A methionine at the end of a helix marks this site on the AlpA family transcriptional regulator from Acinetobacter. The binder, an antibody Fv, starts with its CDR-H3 loop and light-chain framework gathered around that side chain, while CDR-L1 lies against a neighbouring target loop.

Target sequence: MTLKEQYARVKQLASAPSTPEKIYTVKTGENAGMKRKVSAKPERVGLLPVSEKTIWEWVRQGKFPKPIKVSANVTVWRLSEIQAWMEEKGMGVSQ

Starting design: VH: QVQLVQSGAEVKKPGASVKVSCKAFGYTFTDDYIHWVRQAPGQGLEWVGWIDPEDGETNYAQKFQGRVTMTRDTSISTAYMELSRLRSDDTAVYYCARGWKIVFLLVIWGQGTMVTVSS VL: DIQMTQSPSSVSASVGDRVTIACRASESVSFYLNWYQQRPGKAPQLLIYAAFFPRSGVPSRFSGSGSGTDFTLTINSLQPEDFATYYCQQYRRYRLTFGGGTKLEIK

Structure prediction before any mutation:
């Protein structure tokens, strides 16, 4: 089986740096003024050194391969399309 | 055609400085980083640093911190690397290379600039 | 900075041989590793990226594998044009580092 027939979910594509625990005050909305806690998170390393939020923003903007919705709760990308995108954007190859 | 064209060979004495230029053609200069990589005769590749041409942000290898300065002039699509307090072991070919900001793939390389430091 | 160690520093092999070149990182670089080929007198050329993706146009005899700290470039059925020096390069951190290189000589 070649790489082009493998699939990835967003958590396999994206990365997240480690973050310490933090406490913040909600700025807007009905919960404004309340304290919220964000738990410490370990580093997570995917294929690309960018966040899940960045991947989804690129999809929204048409700047990343469209995902395949396999079911209501399962969305994947073909790795062959990710490779082609990396070559187009990272290498200046347009075919 | 996308290419990087570097300034010509330089001969310098120890203690002097050298400034190598790298002019970009065929793409939007501010879209990608410019990396500098050197190679002493018969030796391997050594990364010197990168500059983001859009805002001038730089990052240097630890070995060169304090001796290297990378700049750019976006009006002429040109990046520069200046290395000060030259020593004989700075003798090398200095390459510039275009690297994508997201994944540092060095695909387009300049032709190299030989810098010779001799007493 | 992350240190990259290549082995062997040189290898002599015959046309048709299978050659493997190793690259080890001083700390995990995940999949953020590239391989370059440099022919004498030329600038390096990107060969493999993300540890295992061959660049478009690279012959199928070249393959990359590994993740974390240990990586391998394999050339199956060595050809005369493969005579070159090969470098690994990590890009996990904002500061890049190259391996020391492996010079491949054809017998």
């Amino acid at each position: 089986m070649t790489l082009k027939e493998q699939y990835a979910r967003v958590k396999q594509l994206a990365s997240a740096p480690s973050t310490p625990e933090k406490i913040y005050t909600v700025k807007t909305g009905e919960n404004a003024g309340m304290k919220r806690k964000v738990s410490a998170k370990p580093e997570r390393v995917g294929l690309l050194p960018v966040s899940e939020k960045t991947i989804w923003e690129w999809v929204r903007q048409g700047k990343f391969p469209k995902p395949i919705k396999v079911s209501a709760n399962v969305t994947v990308w073909r790795l062959s399309e990710i490779q082609a995108w990396m070559e187009e954007k990272g290498m200046g190859v347009s075919q | 055609q996308v290419q990087l064209v570097q300034s010509g060979a330089e001969v310098k004495k120890p203690g002097a400085s050298v400034k190598v230029s790298c002019k970009a053609f065929g793409y939007t200069f501010t879209d990608d980083y410019i990396h500098w990589v050197r190679q002493a005769p018969g030796q391997g590749l050594e990364w010197v640093g990168w500059i983001d041409p859009e805002d001038g942000e730089t990052n240097y290898a630890q070995k060169f911190q304090g001796r290297v300065t990378m700049t750019r002039d976006t009006s002429i699509s040109t990046a520069y690397m200046e290395l000060s307090r030259l020593r004989s072991d700075d003798t090398a070919v200095y390459y510039c290379a275009r690297g994508w900001k997201i994944v540092f793939l060095l695909v387009i390389w300049g032709q190299g600039t030989m810098v010779t430091v001799s007493s | 900075d992350i240190q990259m160690t290549q082995s062997p520093s040189s290898v002599s092999a015959s046309v048709g041989d299978r050659v493997t070149i190793a690259c080890r990182a001083s700390e995990s670089v995940s999949f953020y590793l590239n391989w370059y080929q440099q022919r004498p007198g030329k600038a390096p050329q990107l060969l493999i990226y993300a540890a295992f993706f061959p660049r478009s146009g690279v012959p199928s005899r070249f393959s990359g594998s590994g993740s974390g700290t240990d990586f391998t470039l394999t050339i199956n059925s060595l050809q005369p044009e493969d005579f070159a020096t090969y470098y690994c390069q990590q890009y996990r951190r904002y500061r890049l580092t190259f391996g020391g290189g492996t010079k491949l000589e054809i017998k």

All structures and binding changes here come from a computational model that judges predicted interfaces, and none is measured. Residues are numbered sequentially along each chain, not by an antibody convention.

## Step 1: heavy-chain V107W

Heavy-chain Val107, in CDR-H3, rests against that methionine, target Met91. V107W is evaluated for its effect on binding, and the computed call is neutral, so the starting design stays. The tryptophan reaches target Met86, Glu87, Gly90 and Met91, but the pose shifts and Met91 loses heavy-chain Leu105 and light-chain Leu46 and Tyr49. The gains and losses probably cancel.

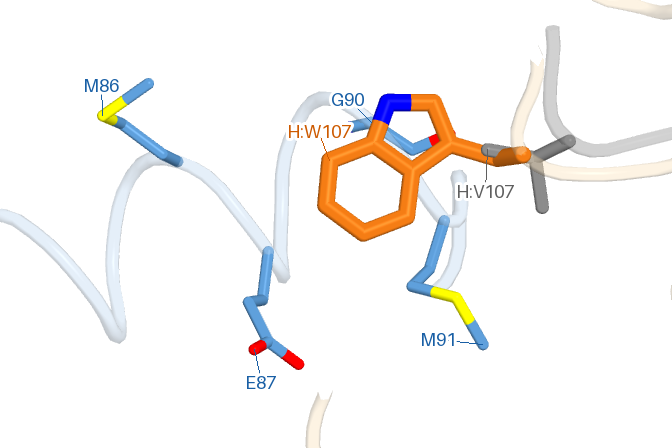
Heavy-chain V107W, with the old side chain gray, the new one orange and target Met86, Glu87, Gly90 and Met91 blue. Throughout, dashed lines are the polar contacts of just the one model drawn; the discussion ignores those that don't recur across predictions.

## Step 2: light-chain Y49T

Light-chain Tyr49, a framework residue, hydrogen-bonds to target Glu87 and the Gln83 backbone, and lies against Met86, Glu87 and Met91. Variant Y49T is predicted to lower affinity and is dropped. No reliable pose emerges, but threonine is probably too short to span this stretch of helix.

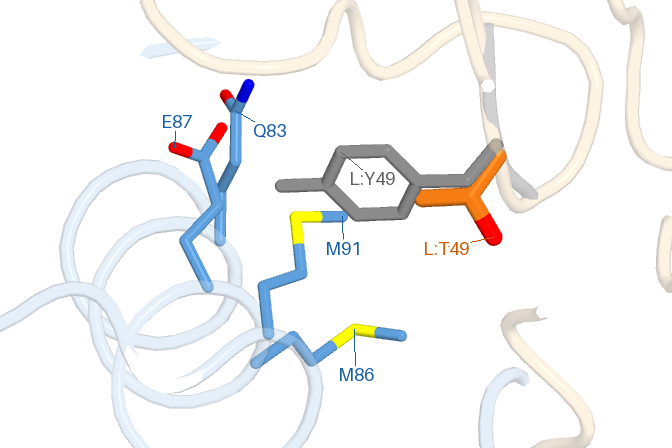
Light-chain Y49T laid onto the earlier design's pose, with target Gln83, Met86, Glu87 and Met91.

## Step 3: light-chain R93H

Light-chain Arg93, in CDR-L3, only grazes target Glu43. R93H is expected to leave the binder about as potent as the best design so far, and is not kept. The histidine finds no steady partner, which suggests that this position contributes little here.

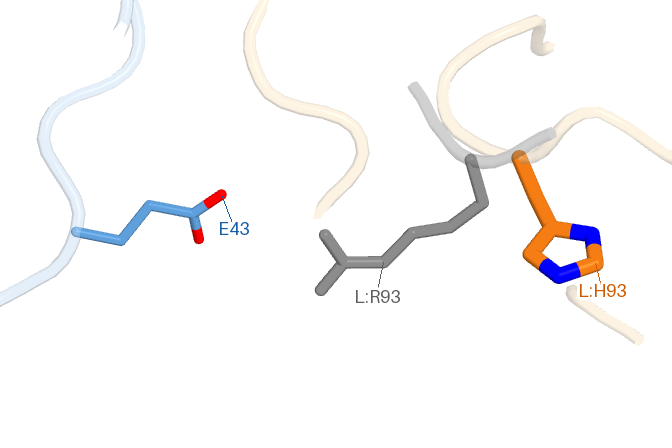
Light-chain R93H beside target Glu43.

## Step 4: light-chain S30I

Light-chain Ser30, in CDR-L1, sits against target Val45. The modelled interaction of the S30I variant loses strength against the best design so far, so serine stays. The variant cannot be placed with confidence, though a bulkier, branched side chain may crowd the target loop.

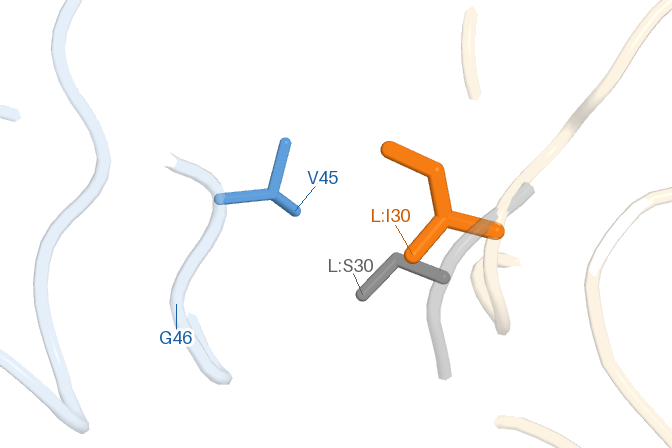
Light-chain S30I with target Val45 and Gly46.

## Step 5: light-chain Y32M

Light-chain Tyr32, in CDR-L1, contacts target Val45 and Pro49 and hydrogen-bonds to Ser15 and the Gly46 backbone. The predicted effect of Y32M on binding is neutral, and tyrosine remains. Methionine might preserve some nonpolar contact, but the pose is too uncertain to explain the tolerance.

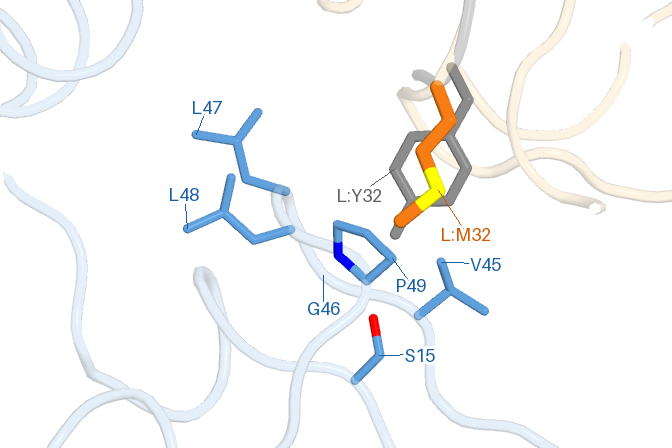
Light-chain Y32M with target Ser15 and the loop from Val45 to Pro49.

## Step 6: light-chain Y49L

Y49L replaces light-chain Tyr49, which bonds to target Gln83 and Glu87 and covers Met86 and Met91. The variant is computed to be affinity-lowering and is set aside. Its pose is unresolved, but since threonine also falls short, the site probably favors tyrosine's combination of reach, ring and hydroxyl.

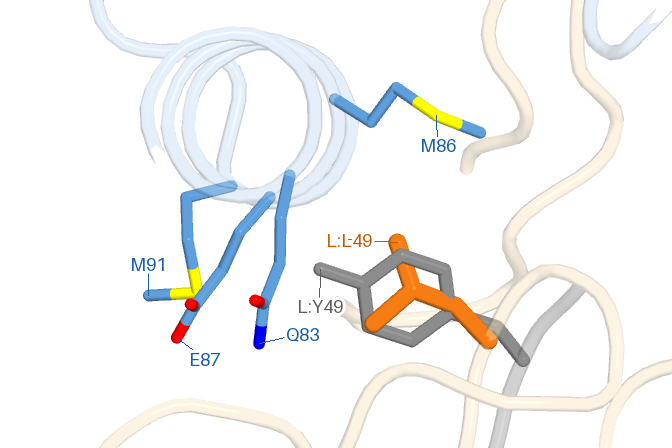
Light-chain Y49L with target Gln83, Met86, Glu87 and Met91.

## Step 7: light-chain F53L

Light-chain Phe53, in CDR-L2, nestles among target Leu3, Leu47 and Gln83. F53L is predicted to make the binder less potent than the best design so far, so phenylalanine stays. There is no dependable structure to inspect, but leucine may fill this largely nonpolar patch less fully than a ring.

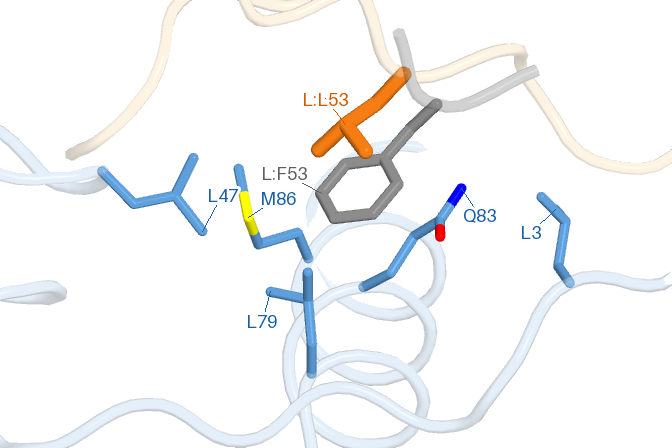
Light-chain F53L with target Leu3, Leu47, Leu79, Gln83 and Met86.

## Step 8: heavy-chain D32F

Heavy-chain Asp32, in CDR-H1, has no lasting contact with the target. The modelled interaction of the D32F variant gains strength, and it becomes the best design so far. The phenylalanine only brushes target Lys89 and Gly90, but the pose shifts and heavy-chain Arg98 gains a hydrogen bond to the target Met91 backbone. The benefit may come from this reseating more than from the ring's own contacts.

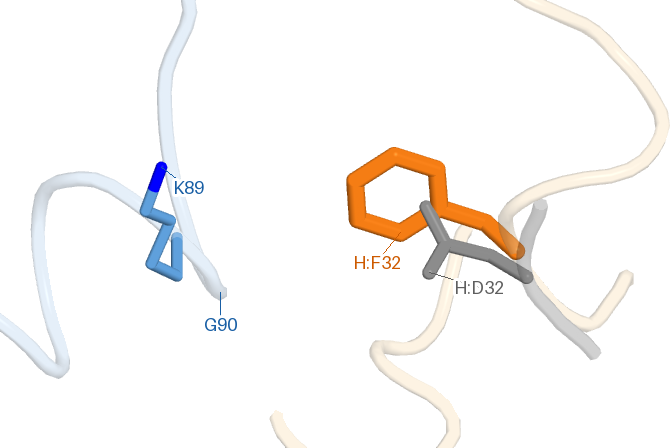
Heavy-chain D32F with target Lys89 and Gly90.

## Step 9: heavy-chain I102L

Heavy-chain Ile102, in CDR-H3, now touches target Pro49 and Trp58. I102L is evaluated for binding, the computed call is favorable, and the substitution is carried forward. Leucine keeps Pro49 and trades Trp58 for Trp85, perhaps fitting better because it branches farther from the backbone.

CDR-H1 also engages the target's tail: heavy-chain Tyr27 meets target Val93, and heavy-chain Asp31 and Phe32 reach target Gln95. Heavy-chain Leu105 and light-chain Leu46 let go of target Met91.

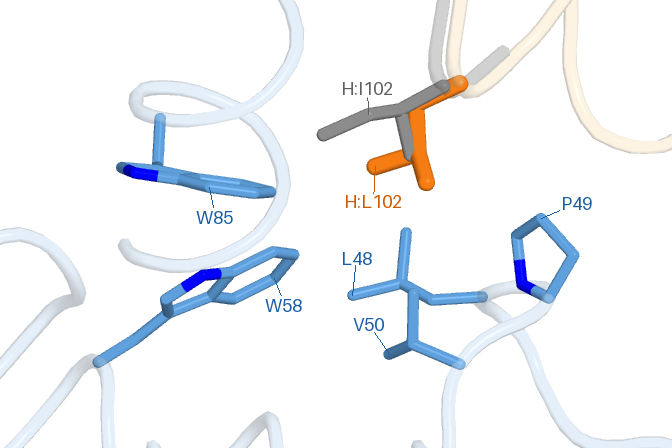
Heavy-chain I102L with target Pro49, Trp58 and Trp85.

## Step 10: light-chain F31Y

Light-chain Phe31, in CDR-L1, makes only glancing contact with target Met1. Variant F31Y is predicted to enhance affinity and is kept. The tyrosine merely skims target Leu47, so the gain probably comes through its neighbours. Light-chain Ser30 adds a hydrogen bond to the target Val45 backbone, while light-chain Tyr32 gains contact with target Leu47 and a bond to the Leu48 backbone.

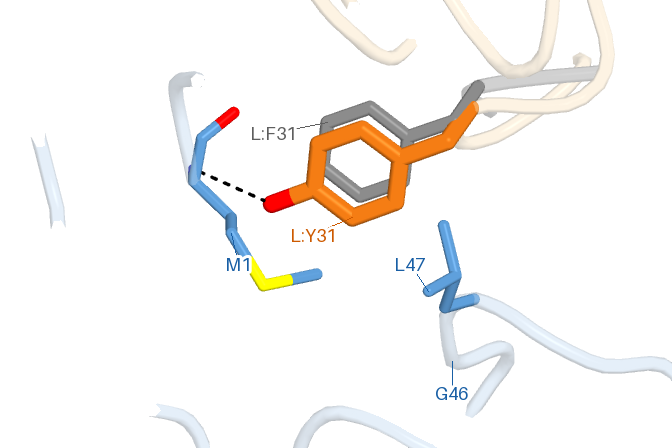
Light-chain F31Y with target Met1, Gly46 and Leu47.

## Step 11: heavy-chain L102V

Heavy-chain Leu102 leans on target Pro49 and Trp85. L102V is expected to render the binder less potent than the best design so far, and leucine stays. Valine keeps Pro49 but loses Trp85, and light-chain Ser56 loses a hydrogen bond to target Glu87. Neither valine nor isoleucine engages Trp85, which may explain leucine's advantage.

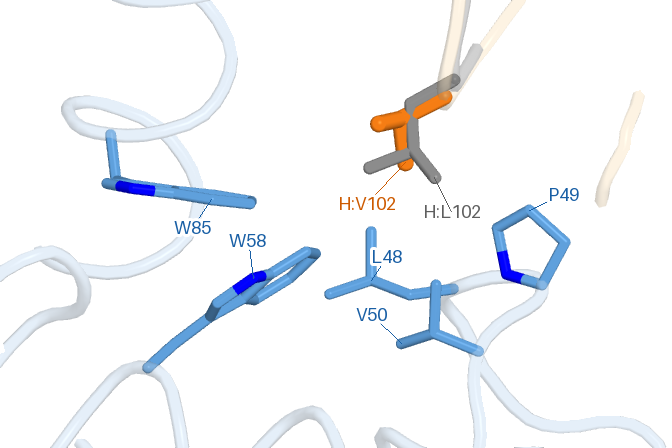
Heavy-chain L102V with target Pro49, Trp58 and Trp85.

## Step 12: light-chain Y32R

Light-chain Tyr32 now lies along target Val45, Leu47 and Pro49, hydrogen-bonding to Ser15 and the backbones of Gly46 and Leu48. The modelled interaction of the Y32R variant holds about the same strength, and the substitution is not adopted. Arginine reproduces those contacts except Leu47, which light-chain Phe52 and Phe53 also lose. Its long stem and hydrogen-bonding tip apparently stand in for tyrosine's ring and hydroxyl.

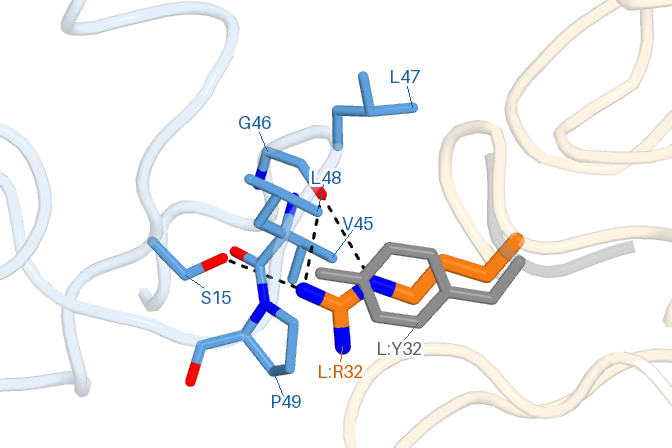
Light-chain Y32R with target Ser15 and the loop from Val45 to Pro49.

## Step 13: light-chain F53R

Light-chain Phe53 is by now surrounded by target Leu47, Leu79, Gln83 and Met86. The computed effect of F53R on binding is strongly unfavorable, and it is rejected. The model settles on no trustworthy pose. Burying a charge among nonpolar side chains is a likely cost, on top of losing the ring that leucine also fails to replace.

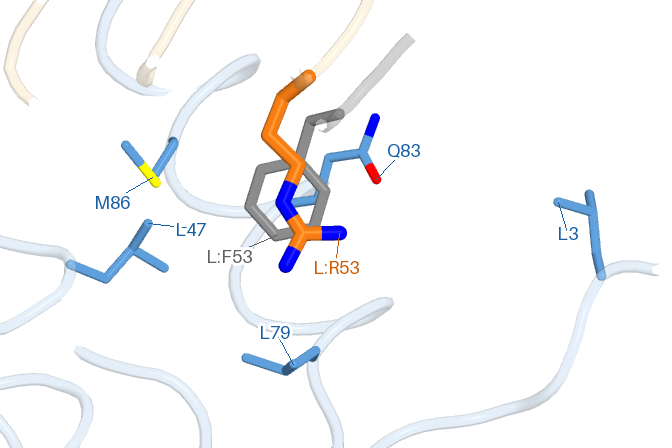
Light-chain F53R with target Leu3, Leu47, Leu79, Gln83 and Met86.

## Step 14: heavy-chain V103P

Heavy-chain Val103, in CDR-H3, presses on target Met86. Variant V103P is predicted to lower affinity sharply and is discarded. Proline still touches Met86, and heavy-chain Leu102 gains target Val50, but heavy-chain Tyr27, Thr28 and Asp31 lose contacts with target Val93 and Gln95. Proline's constrained backbone may reshape CDR-H3 enough to disturb the grip on the tail.

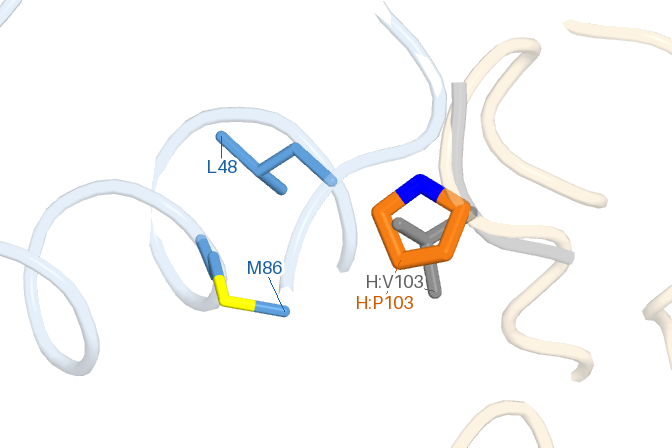
Heavy-chain V103P, with the old binder laid onto the new pose, beside target Leu48 and Met86.

## Step 15: light-chain R92W

Light-chain Arg92, in CDR-L3, forms a salt bridge with target Glu43 and touches Val45. R92W is expected to leave binding about as potent as in the best design so far, so arginine stays. Tryptophan covers both target residues while light-chain Arg93 takes over the salt bridge, which may compensate. The same tail contacts disappear as in step 14, so their loss alone does not decide an outcome.

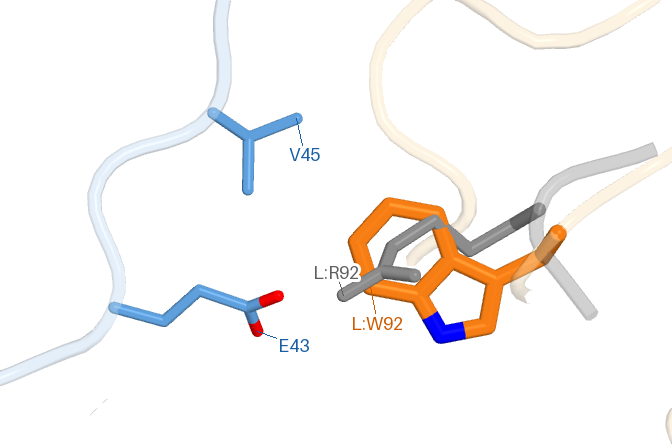
Light-chain R92W with target Glu43 and Val45.

## Step 16: heavy-chain F32Y

Heavy-chain Phe32 has settled against target Gly90, Val93 and Ser94. The predicted interaction of the F32Y variant loses strength, and phenylalanine is retained. Tyrosine instead hydrogen-bonds to the target backbone at Lys89 and Gly92, while heavy-chain Tyr27, Thr28 and Asp31 lose tail contacts. As aspartate also trails phenylalanine, a wholly nonpolar ring seems to suit this spot.

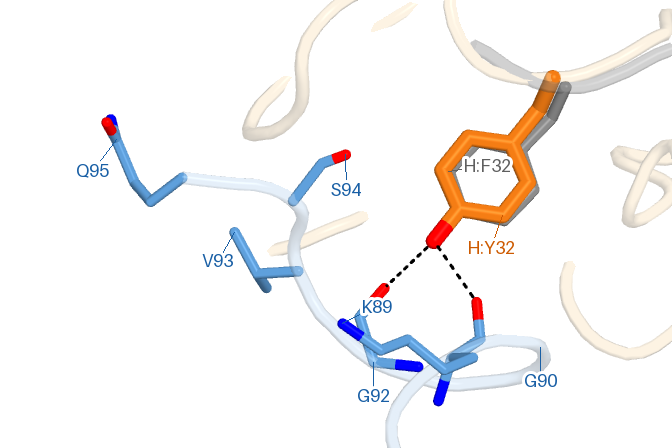
Heavy-chain F32Y with target Lys89, Gly90 and the tail from Gly92 to Gln95.

## Step 17: heavy-chain V107P

Heavy-chain Val107 still rests on target Met91. V107P is evaluated for binding, the computed call is favorable, and it is carried forward. Proline keeps that contact, and heavy-chain Leu105 returns to the same methionine. Where tryptophan displaces its neighbours, compact proline may steady the base of CDR-H3 and let them share the target side chain.

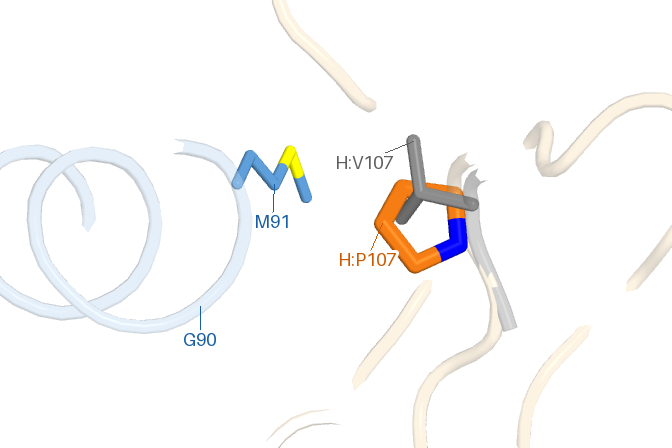
Heavy-chain V107P with target Gly90 and Met91.

## Step 18: light-chain R55Q

Light-chain Arg55, in CDR-L2, also flanks target Met91. Variant R55Q is computed to be strongly affinity-lowering and is not kept. Glutamine still touches Met91, and heavy-chain Arg98 gains a bond to that residue's backbone, but heavy-chain Tyr27, Thr28 and Asp31 lose contacts with target Val93 and Ser94. Arginine's length or charge may help organize the region, though the contacts do not explain so large a drop.

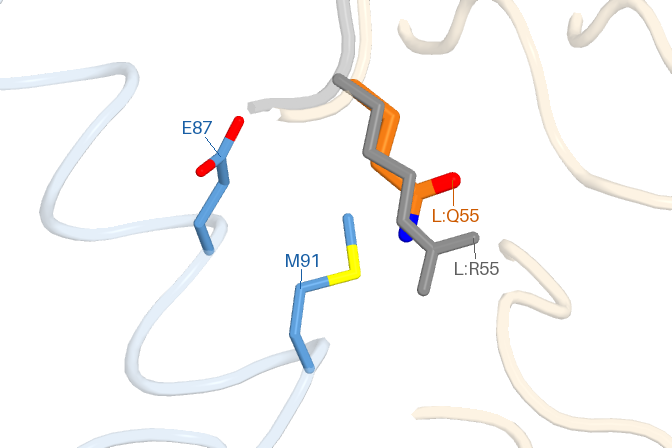
Light-chain R55Q with target Glu87 and Met91.

## The best design and what the target wants

The best design overall comes from step 17 and combines heavy-chain D32F/I102L/V107P with light-chain F31Y. It is predicted to bind far better than the start, and its interface is modelled with confidence.

Final design: VH: QVQLVQSGAEVKKPGASVKVSCKAFGYTFTDFYIHWVRQAPGQGLEWVGWIDPEDGETNYAQKFQGRVTMTRDTSISTAYMELSRLRSDDTAVYYCARGWKLVFLLPIWGQGTMVTVSS VL: DIQMTQSPSSVSASVGDRVTIACRASESVSYYLNWYQQRPGKAPQLLIYAAFFPRSGVPSRFSGSGSGTDFTLTINSLQPEDFATYYCQQYRRYRLTFGGGTKLEIK

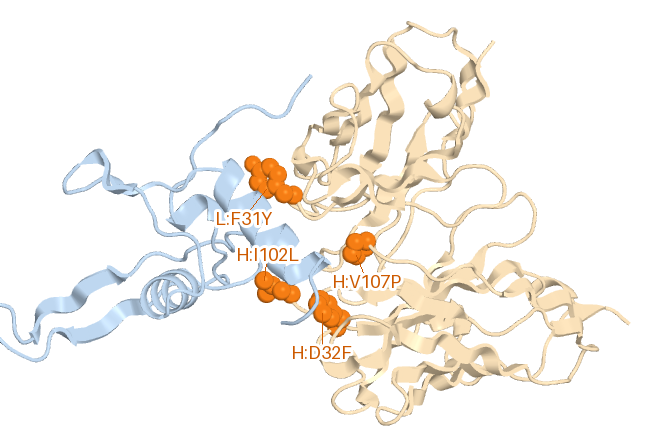
The final complex, with the target pale blue, the binder pale orange and the side chains that differ from the start as orange spheres.

Along the target helix, the predictions favor aromatic residues from the light chain. Light-chain Tyr49 combines hydrogen bonds to target Gln83 and Glu87 with nonpolar contact, and light-chain Phe53 fills the patch formed by target Leu47, Leu79 and Met86. Around target Met91, they favor heavy-chain Leu105 and Pro107 together with light-chain Arg55.

Elsewhere on the heavy chain, the predictions favor nonpolar side chains of a particular shape: Leu102 against target Pro49 and Trp85, Val103 against target Met86, and Phe32 against the tail. Heavy-chain Arg98 and Trp100 also contact the end of the helix, though neither is varied.

The target loop from Glu43 to Pro49 offers backbone hydrogen bonds, and the predictions favor a small serine at light-chain position 30 with tyrosine at 31. Light-chain positions 32, 92 and 93 tolerate the replacements tried, without gain.

The changes to avoid, by these predictions, are losing the rings at light-chain 49 and 53, putting a positive charge at 53, adding branched bulk at 30 and exchanging Arg55 for glutamine. On the heavy chain, they are a polar group at 32, a shorter side chain at 102 and proline at 103, even though proline is favored at 107.